# Shaping a nanobody against a SiaC family domain

A site that mixes hydrocarbon with charge poses a chemical problem: a binder gains by covering nonpolar surface, but pays for any polar group it buries without a partner. The site examined here, on a SiaC family regulatory phosphoprotein domain-containing protein from a Flavobacteriales bacterium, was of that kind. It was mostly helical, with a loop and part of a strand alongside.

Target sequence: MQPFELTPTAKTPRVLLDPGRGVLELSGSSIHENADRFFRPLFDQVRAYLTAPQRTTTVRIELEYFNSSSAKYLLDLLRIVDDGHTGGLTSATLEWAYRADDLDMREAGEDFRGLLDMPVRLVQRRS

Starting nanobody (VHH): QVQLVQSGGGLVQAGGSLRLSCAASVRTFRHYFVGWYRQAPGKQRELVADIFLGSFTNYADSGKGRFTISRDNAKNTVYLQMNRLKPEDTAVYYCHATGLFNSDDEAWGQGTQVTVSS

The predicted pose of the binder on its target:
């Protein structure tokens, strides 16, 4: 399986799925109106990775902002990985990054932790 | 199943303000995706603002800078503060909520009329 990568725009995040390392990274912002069109190909790629995953999988979420439309799809994305974790396919961890001055993003990470079975690490970014 | 009761609205002069309220029947309203929509006569229902996880907000261009969505988790209530109202804001306003864990747990409020006279 080849790495899957999306270049960021002002309204869509950067994506890297590296199947050789078992790493899924999202960074930037997710404020686009058609979140379904953006996330659907990514769901397919993550499902494909989980047919032959690495022993460990790390999801890194490093979003500066996301709108409520994106939030539902972000939860759905994380649940695909979480199902692989609870099903014993891979040992997954979510790393949720936030800036020290962004209490809303930190609290969003706490909310996602309460919704997932895989371990969630809240990671403070320096800048 | 979530149930929503709206209050606020009414008739106001252009430039005035109104606050709409949407109260929910559930304990964990912060775990619902909540939005305000409006529908003018002969037009399609359109999003005005929404709120997720207590503090993440999004605004339609038509009300950006004038409208503020907020949440009071202790009262299980979401508000829409509308300032500097214009005649084109005249519509029936609806709140809508969908459960994050159960998309079948969905409801619309009963609607409230907002009328802005010039």
């Amino acid at each position: 399986m080849q790495p899957f990568e999306l270049t960021p725009t002002a309204k869509t995040p950067r994506v890297l799925l590296d199947p050789g390392r078992g790493v899924l990274e999202l960074s930037g912002s997710s404020i686009h109106e058609n979140a379904d069109r953006f996330f659907r190909p990514l769901f397919d790629q993550v499902r494909a990775y989980l047919t032959a995953p690495q022993r460990t999988t790390t999801v890194r979420i490093e979003l500066e902002y996301f709108n409520s439309s994106s939030a539902k799809y972000l939860l759905d994305l994380l649940r695909i990985v979480d199902d692989g974790h609870t099903g014993g396919l891979t040992s997954a961890t979510l790393e949720w990054a936030y800036r020290a001055d962004d209490l809303d993003m930190r609290e969003a990470g706490e909310d996602f932790r309460g919704l997932l079975d895989m371990p969630v690490r809240l990671v403070q970014r320096r800048s | 199943q979530v149930q929503l009761v709206q209050s606020g609205g009414g008739l106001v002069q252009a430039g005035g303000s109104l606050r709409l309220s949407c109260a929910a029947s559930v304990r964990t309203f912060r775990h619902y995706f909540v939005g305000w929509y409006r529908q003018a006569p002969g037009k399609q229902r359109e999003l005005v603002a929404d709120i997720f996880l207590g503090s993440f907000t999004n605004y339609a261009d038509s009300g950006k800078g004038r409208f503020t969505i907020s949440r009071d988790n202790a009262k299980n209530t979401v508000y829409l503060q509308m300032n500097r109202l214009k005649p084109e804001d005249t519509a029936v306003y609806y709140c809508h909520a969908t459960g994050l864990f159960n998309s079948d747990d969905e409801a619309w409020g009963q609607g409230t009329q907002v009328t802005v006279s010039s």

All structures and binding changes described here were predicted by a computational model, and none was observed in an experiment. Residues are numbered sequentially along each chain, without an antibody numbering scheme. Each variant was built on the incumbent, the best design up to that point, and compared with it. All mutations were in the binder.

## CDR2 positions 50 to 53, with CDR1 and CDR3

Regarding the target, the F52->Y variant was predicted to be a worse binder than the incumbent, the starting design. The mutation added a hydroxyl to an aromatic ring in CDR2. Neither design had a reliable modelled pose, so no contact could explain the difference, and F52 stayed.

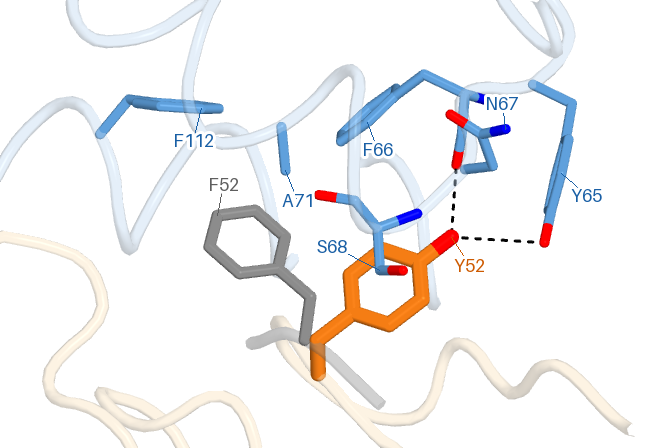
F52->Y near target F66, S68, A71 and F112, with the old side chain gray, the new one orange and target residues blue. The close-ups each come from a single predicted structure, whose polar contacts are dashed; the text counts only contacts that most of the models share.

Taken on its own, D50->T appeared binding-neutral in the model. It exchanged a CDR2 carboxylate for a small, uncharged hydroxyl side chain. The binder's placement remained uncertain, which left the role of the charge open, and the incumbent was kept.

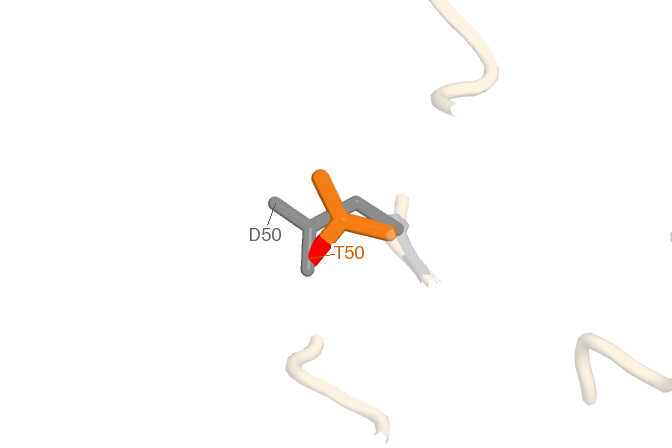
D50->T, with the old binder laid onto the new pose and no target residue close enough to draw.

Predicted binding by the D50->L variant trailed that of the incumbent. Since threonine had been tolerated, position 50 may have preferred a small or polar side chain to a larger hydrocarbon. There was no dependable pose to check this against, and D50 was retained.

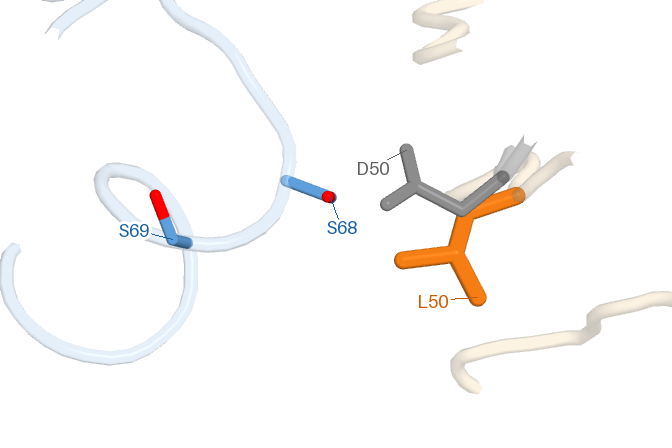
D50->L beside target S68 and S69.

The next change was F52->L + L53->A + F101->Y, and the computed hold on the target became looser. It shrank two hydrophobic side chains in CDR2 and added a hydroxyl in CDR3. With the complex still ill defined, the loss could not be traced to any one mutation, and all were dropped.

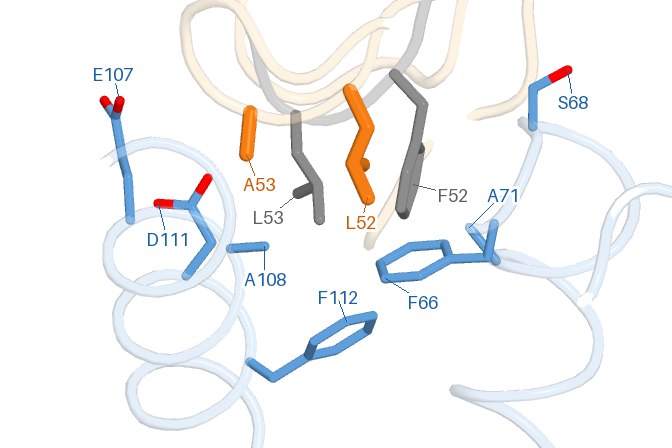
F52->L + L53->A among target F66, S68, A71, A108, D111 and F112.

The R30->I + F52->M + L53->F variant gained predicted affinity and became the incumbent. Where the starting design had offered no trustworthy contacts, there was now a defined interface. Binder M52 lay against target A71, K72 and L75, and binder F53 against target D111, F112 and L115. I30, in CDR1, only grazed target D111.

A flexible methionine can follow the surface formed by alanine, leucine and the hydrocarbon stem of lysine, while a phenyl ring suits a patch of phenylalanine and leucine. The contacts thus suggested that moving the ring from position 52 to 53 had helped, but the mutations arrived together and none could claim the gain alone.

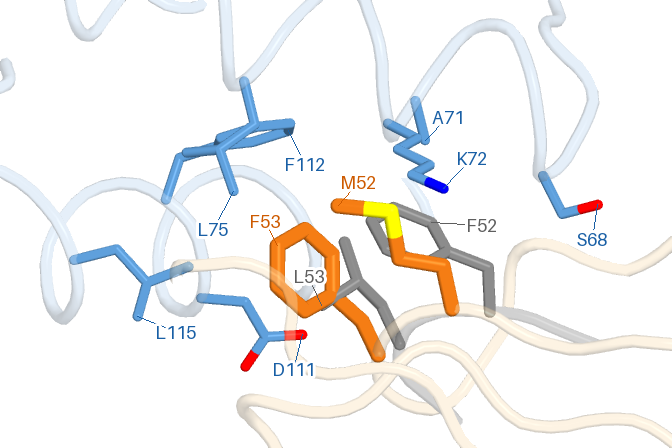
F52->M + L53->F against target A71, K72, L75, D111, F112 and L115.

## The CDR2 loop and the target helices

It seemed from the model that the I51->F + F53->W + F101->N variant bound much less strongly than the incumbent. Before the change, binder I51 had brushed target S68, F53 had covered the patch around target F112, and F101 had rested on target R79 and L115. Afterwards no pose could be assigned with confidence. Crowding by the larger CDR2 rings and loss of nonpolar surface in CDR3 were both plausible causes, and the variant was set aside.

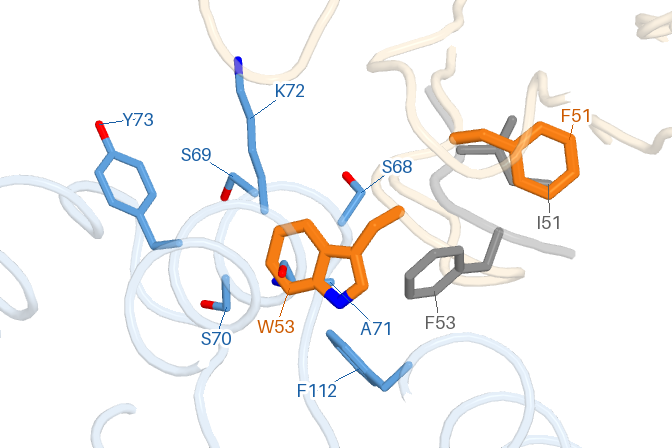
F53->W + I51->F laid onto the earlier design's pose, near target S68, A71, K72 and F112.

Against this target, the F56->K variant was a far worse predicted binder than the incumbent. The CDR2 ring had packed against target F66, S68, A71 and A108, and with lysine the model no longer settled on a binding mode. These uncharged, largely nonpolar neighbours probably offered nothing to repay the burial of an ammonium group. F56 stayed.

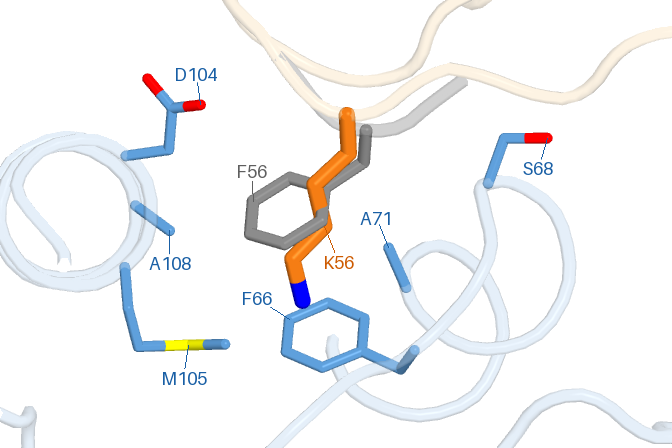
F56->K laid onto the earlier design's pose, with target F66, S68, A71, M105 and A108.

Taken together, I51->L + F53->Q + G54->S appeared to disfavor binding strongly in the prediction. Binder I51 and G54 had made only glancing contact, with target S68 and D111 respectively, whereas F53 had been well engaged. The variant's placement became unreliable, and it was not kept. Putting an amide where the ring had met target F112 and L115 was the likeliest cause, although the other mutations could have altered the loop's shape.

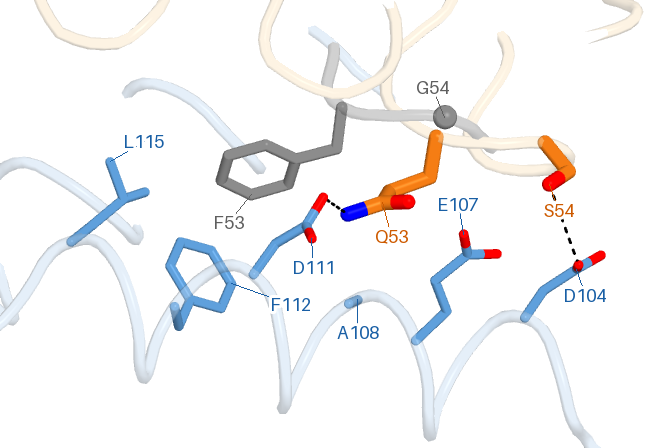
F53->Q + G54->S near target A108, D111, F112 and L115.

Computed binding by the S55->T variant far surpassed that of the incumbent, which it replaced. Binder S55 had only just reached target D104. Threonine formed a hydrogen bond to the backbone of D104 and packed against both D104 and target A108. Nearby, binder M52 gained contact with target F112, and binder F56 with target L63.

Threonine keeps serine's hydroxyl while adding a methyl group and restricting the side chain's motion. The new contacts beyond position 55 suggested that this small addition had seated the whole loop more closely.

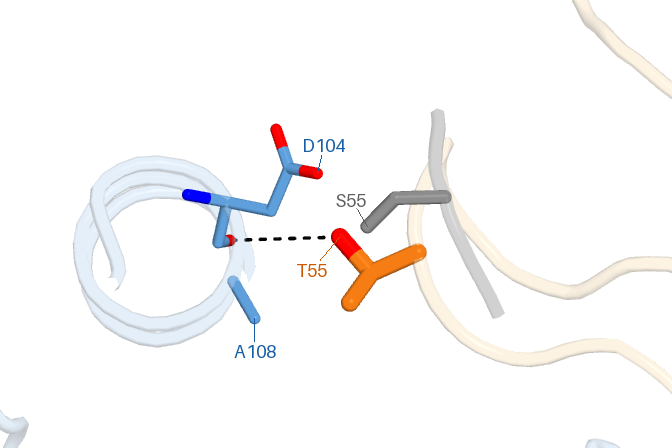
S55->T next to target D104 and A108.

With the change D50->H + I51->H + M52->R, the modelled hold on the target was much looser. In the incumbent, binder D50 had hydrogen-bonded to target S68, I51 had skimmed the same serine, and M52 had contacted target A71, K72, L75 and F112. The variant had no credible pose and was discarded. It had removed a carboxylate from a hydrogen bond and put a positive charge in a mostly nonpolar spot beside target K72, either of which could have been costly.

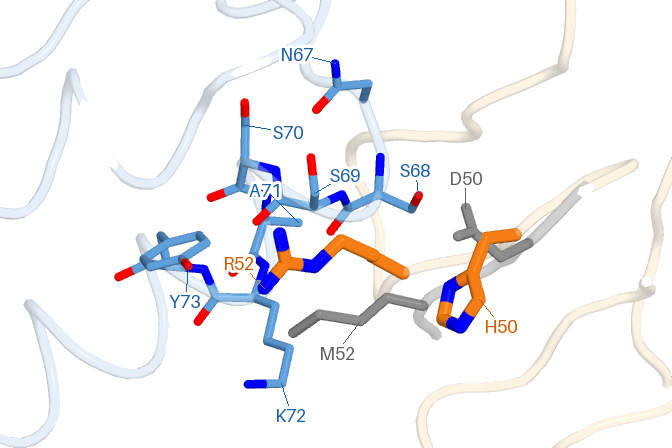
M52->R + D50->H laid onto the earlier design's pose, near target S68, S69, A71 and K72.

The F56->Q variant lost a great deal of predicted affinity, and F56 was again retained. By then the ring was enclosed by target L63, F66, S68, A71, M105, A108 and F112, while the glutamine variant could not be placed reliably. Because a neutral amide had fared badly too, charge alone did not account for the lysine result. Both outcomes fitted a pocket that needed a bulky, nonpolar occupant.

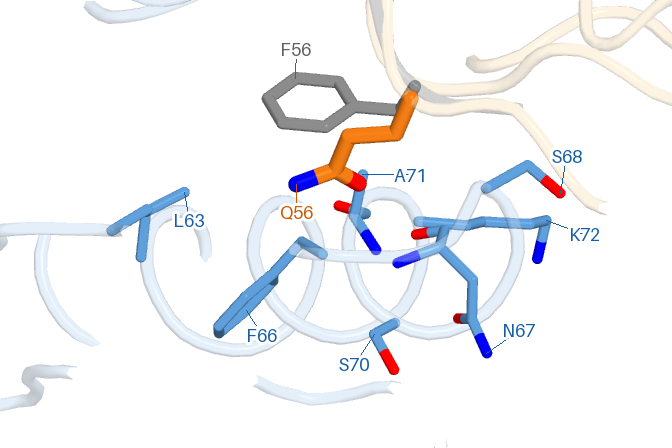
F56->Q laid onto the earlier design's pose, with target L63, F66, S68 and A71.

## CDR3 and the patch around target L115

The model suggested that the M52->I + F53->I + L100->I variant bound far less strongly than the incumbent, so it was not taken forward. Binder M52 and F53 had met at target F112, and L100 in CDR3 had lain on target K72 and L75. No well-defined complex survived the change. All the replacements were hydrophobic, so shape probably mattered: isoleucine branches close to the backbone and lacks both methionine's reach and phenylalanine's flat face. Their separate effects were unknown.

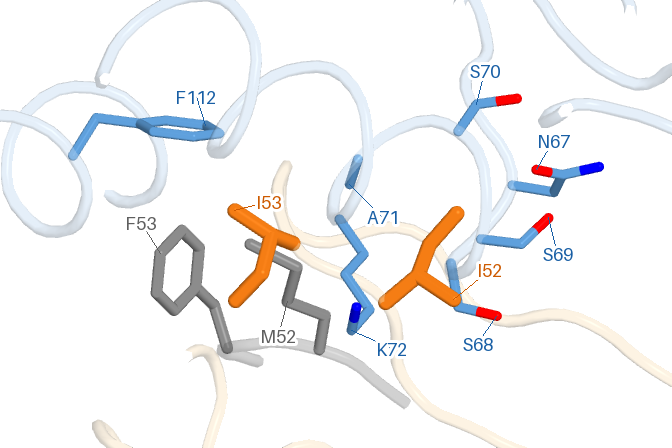
M52->I + F53->I laid onto the earlier design's pose, near target S68, A71, K72 and F112.

As a binder of this target, the F101->L variant was predicted to be better than the incumbent, and it took over. Leucine touched the same target residues as phenylalanine had, R79 and L115, while neighbouring binder L100 gained contact with L115. The smaller side chain may have let CDR3 settle closer while preserving a nonpolar surface against the target's leucine and arginine stem.

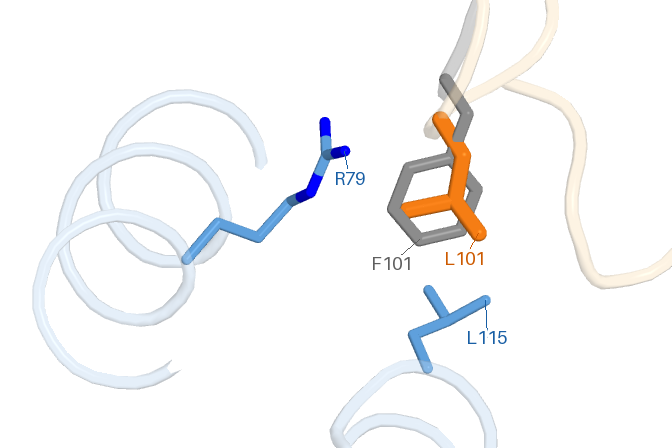
F101->L against target R79 and L115.

In combination, F53->W + N58->Y + L101->D appeared to weaken predicted binding sharply. Binder F53 and L101 had both packed on target L115, and N58 had lightly touched target S68. The pose became uncertain, and the variant was rejected. An aspartate might in principle have paired with target R79, but it also removed hydrocarbon from beside L115, and its effect could not be separated from those of the larger rings.

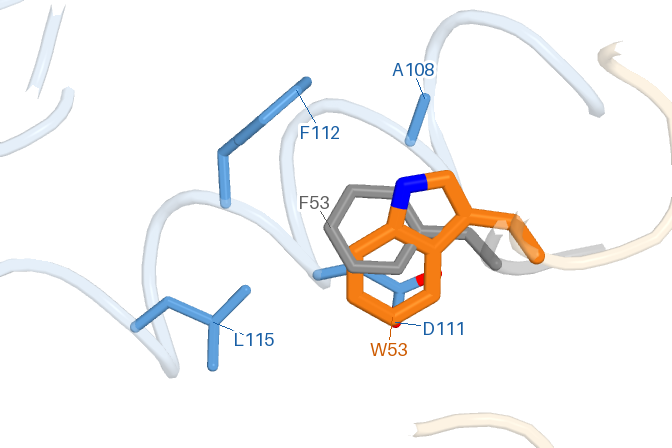
F53->W, from the combined variant, with target A108, D111, F112 and L115.

Modelled binding by the single F53->W variant fell far short of the incumbent's. Tryptophan still contacted target D111, F112 and L115, but the losses lay elsewhere: binder M52 parted from target F112, T55 from target A108, and F56 from target L63. The larger ring seemed to prop CDR2 away from the surface, so F53 was kept. This mutation may also have contributed to the losses in both combinations that contained it.

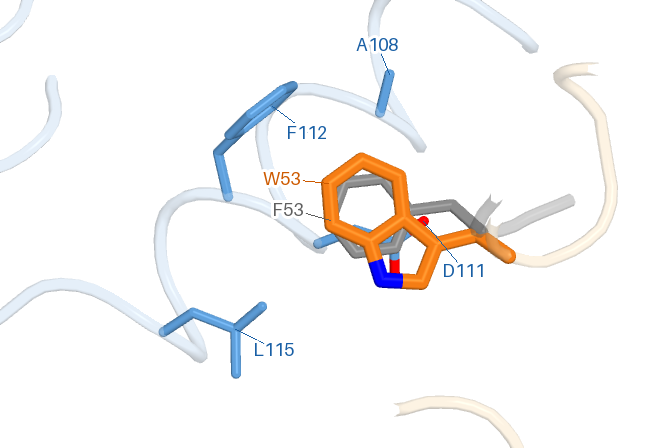
F53->W alone, with target A108, D111, F112 and L115.

## CDR1 and the CDR2 turn

Changing F33->N made the predicted hold on the target far looser. This CDR1 ring had packed on target S68 and K72, and asparagine left the binder without a convincing pose. Although both partners have polar tips, the ring had probably been covering their carbon atoms, and perhaps supporting adjacent binder loops, in a way that a short amide could not. F33 stayed.

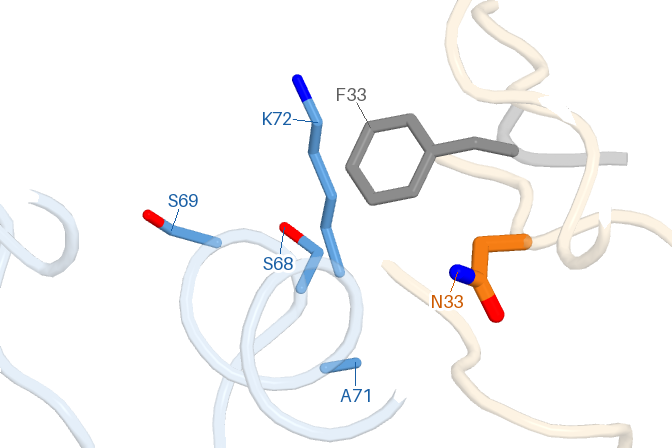
F33->N near target S68, S69, A71 and K72.

The G54->L variant roughly kept its predicted affinity and did not displace the incumbent. Leucine, like glycine before it, made only marginal contact with target D111. The added hydrocarbon apparently found little to pack against.

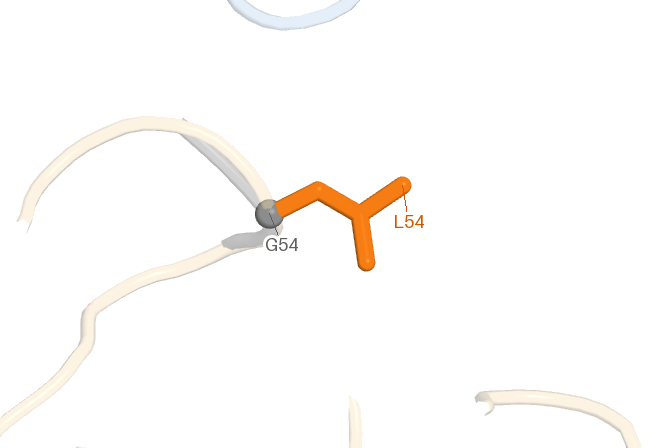
G54->L, with no target residue close enough to draw.

## What the target wants from a binder

The best design overall carried R30->I + F52->M + L53->F + S55->T + F101->L. It was predicted to bind far better than the starting nanobody, through a confidently modelled interface.

Final sequence: QVQLVQSGGGLVQAGGSLRLSCAASVRTFIHYFVGWYRQAPGKQRELVADIMFGTFTNYADSGKGRFTISRDNAKNTVYLQMNRLKPEDTAVYYCHATGLLNSDDEAWGQGTQVTVSS

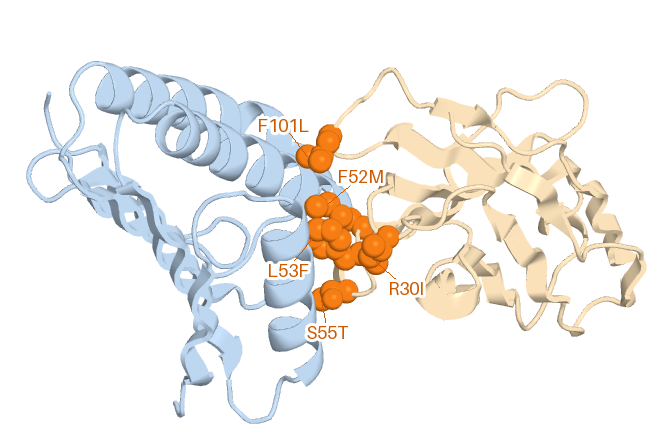
The whole final complex, with the target pale blue, the binder pale orange and side chains that differ from the start as orange spheres.

The predictions favored a closely fitted, mainly hydrophobic CDR2. Binder F56 filled the pocket lined by target L63, F66, A71, M105, A108 and F112. Flexible M52 spanned target A71, K72, L75 and F112, and position 53 suited a phenyl ring against target F112 and L115. Threonine was strongly preferred to serine at 55. In the final model it packed on target A108, but its hydrogen bond to D104 was no longer evident, so that bond should not be assumed essential.

Around this core, the model favored aromatic F33 over target S68 and K72, and leucine over phenylalanine at 101, beside target R79 and L115. Binder L100 and H31 added packing on L115. Target S68 was the polar anchor, hydrogen-bonding to binder D50 and, backbone to backbone, to binder T57.

The predictions argued against lysine or glutamine at 56, asparagine at 33 and tryptophan at 53. Extra bulk at 54 brought nothing, and mixed evidence from combined mutations cautioned against charge at 52 or several isoleucine replacements at once. They favored nonpolar side chains sized so that their neighbours could also reach the target.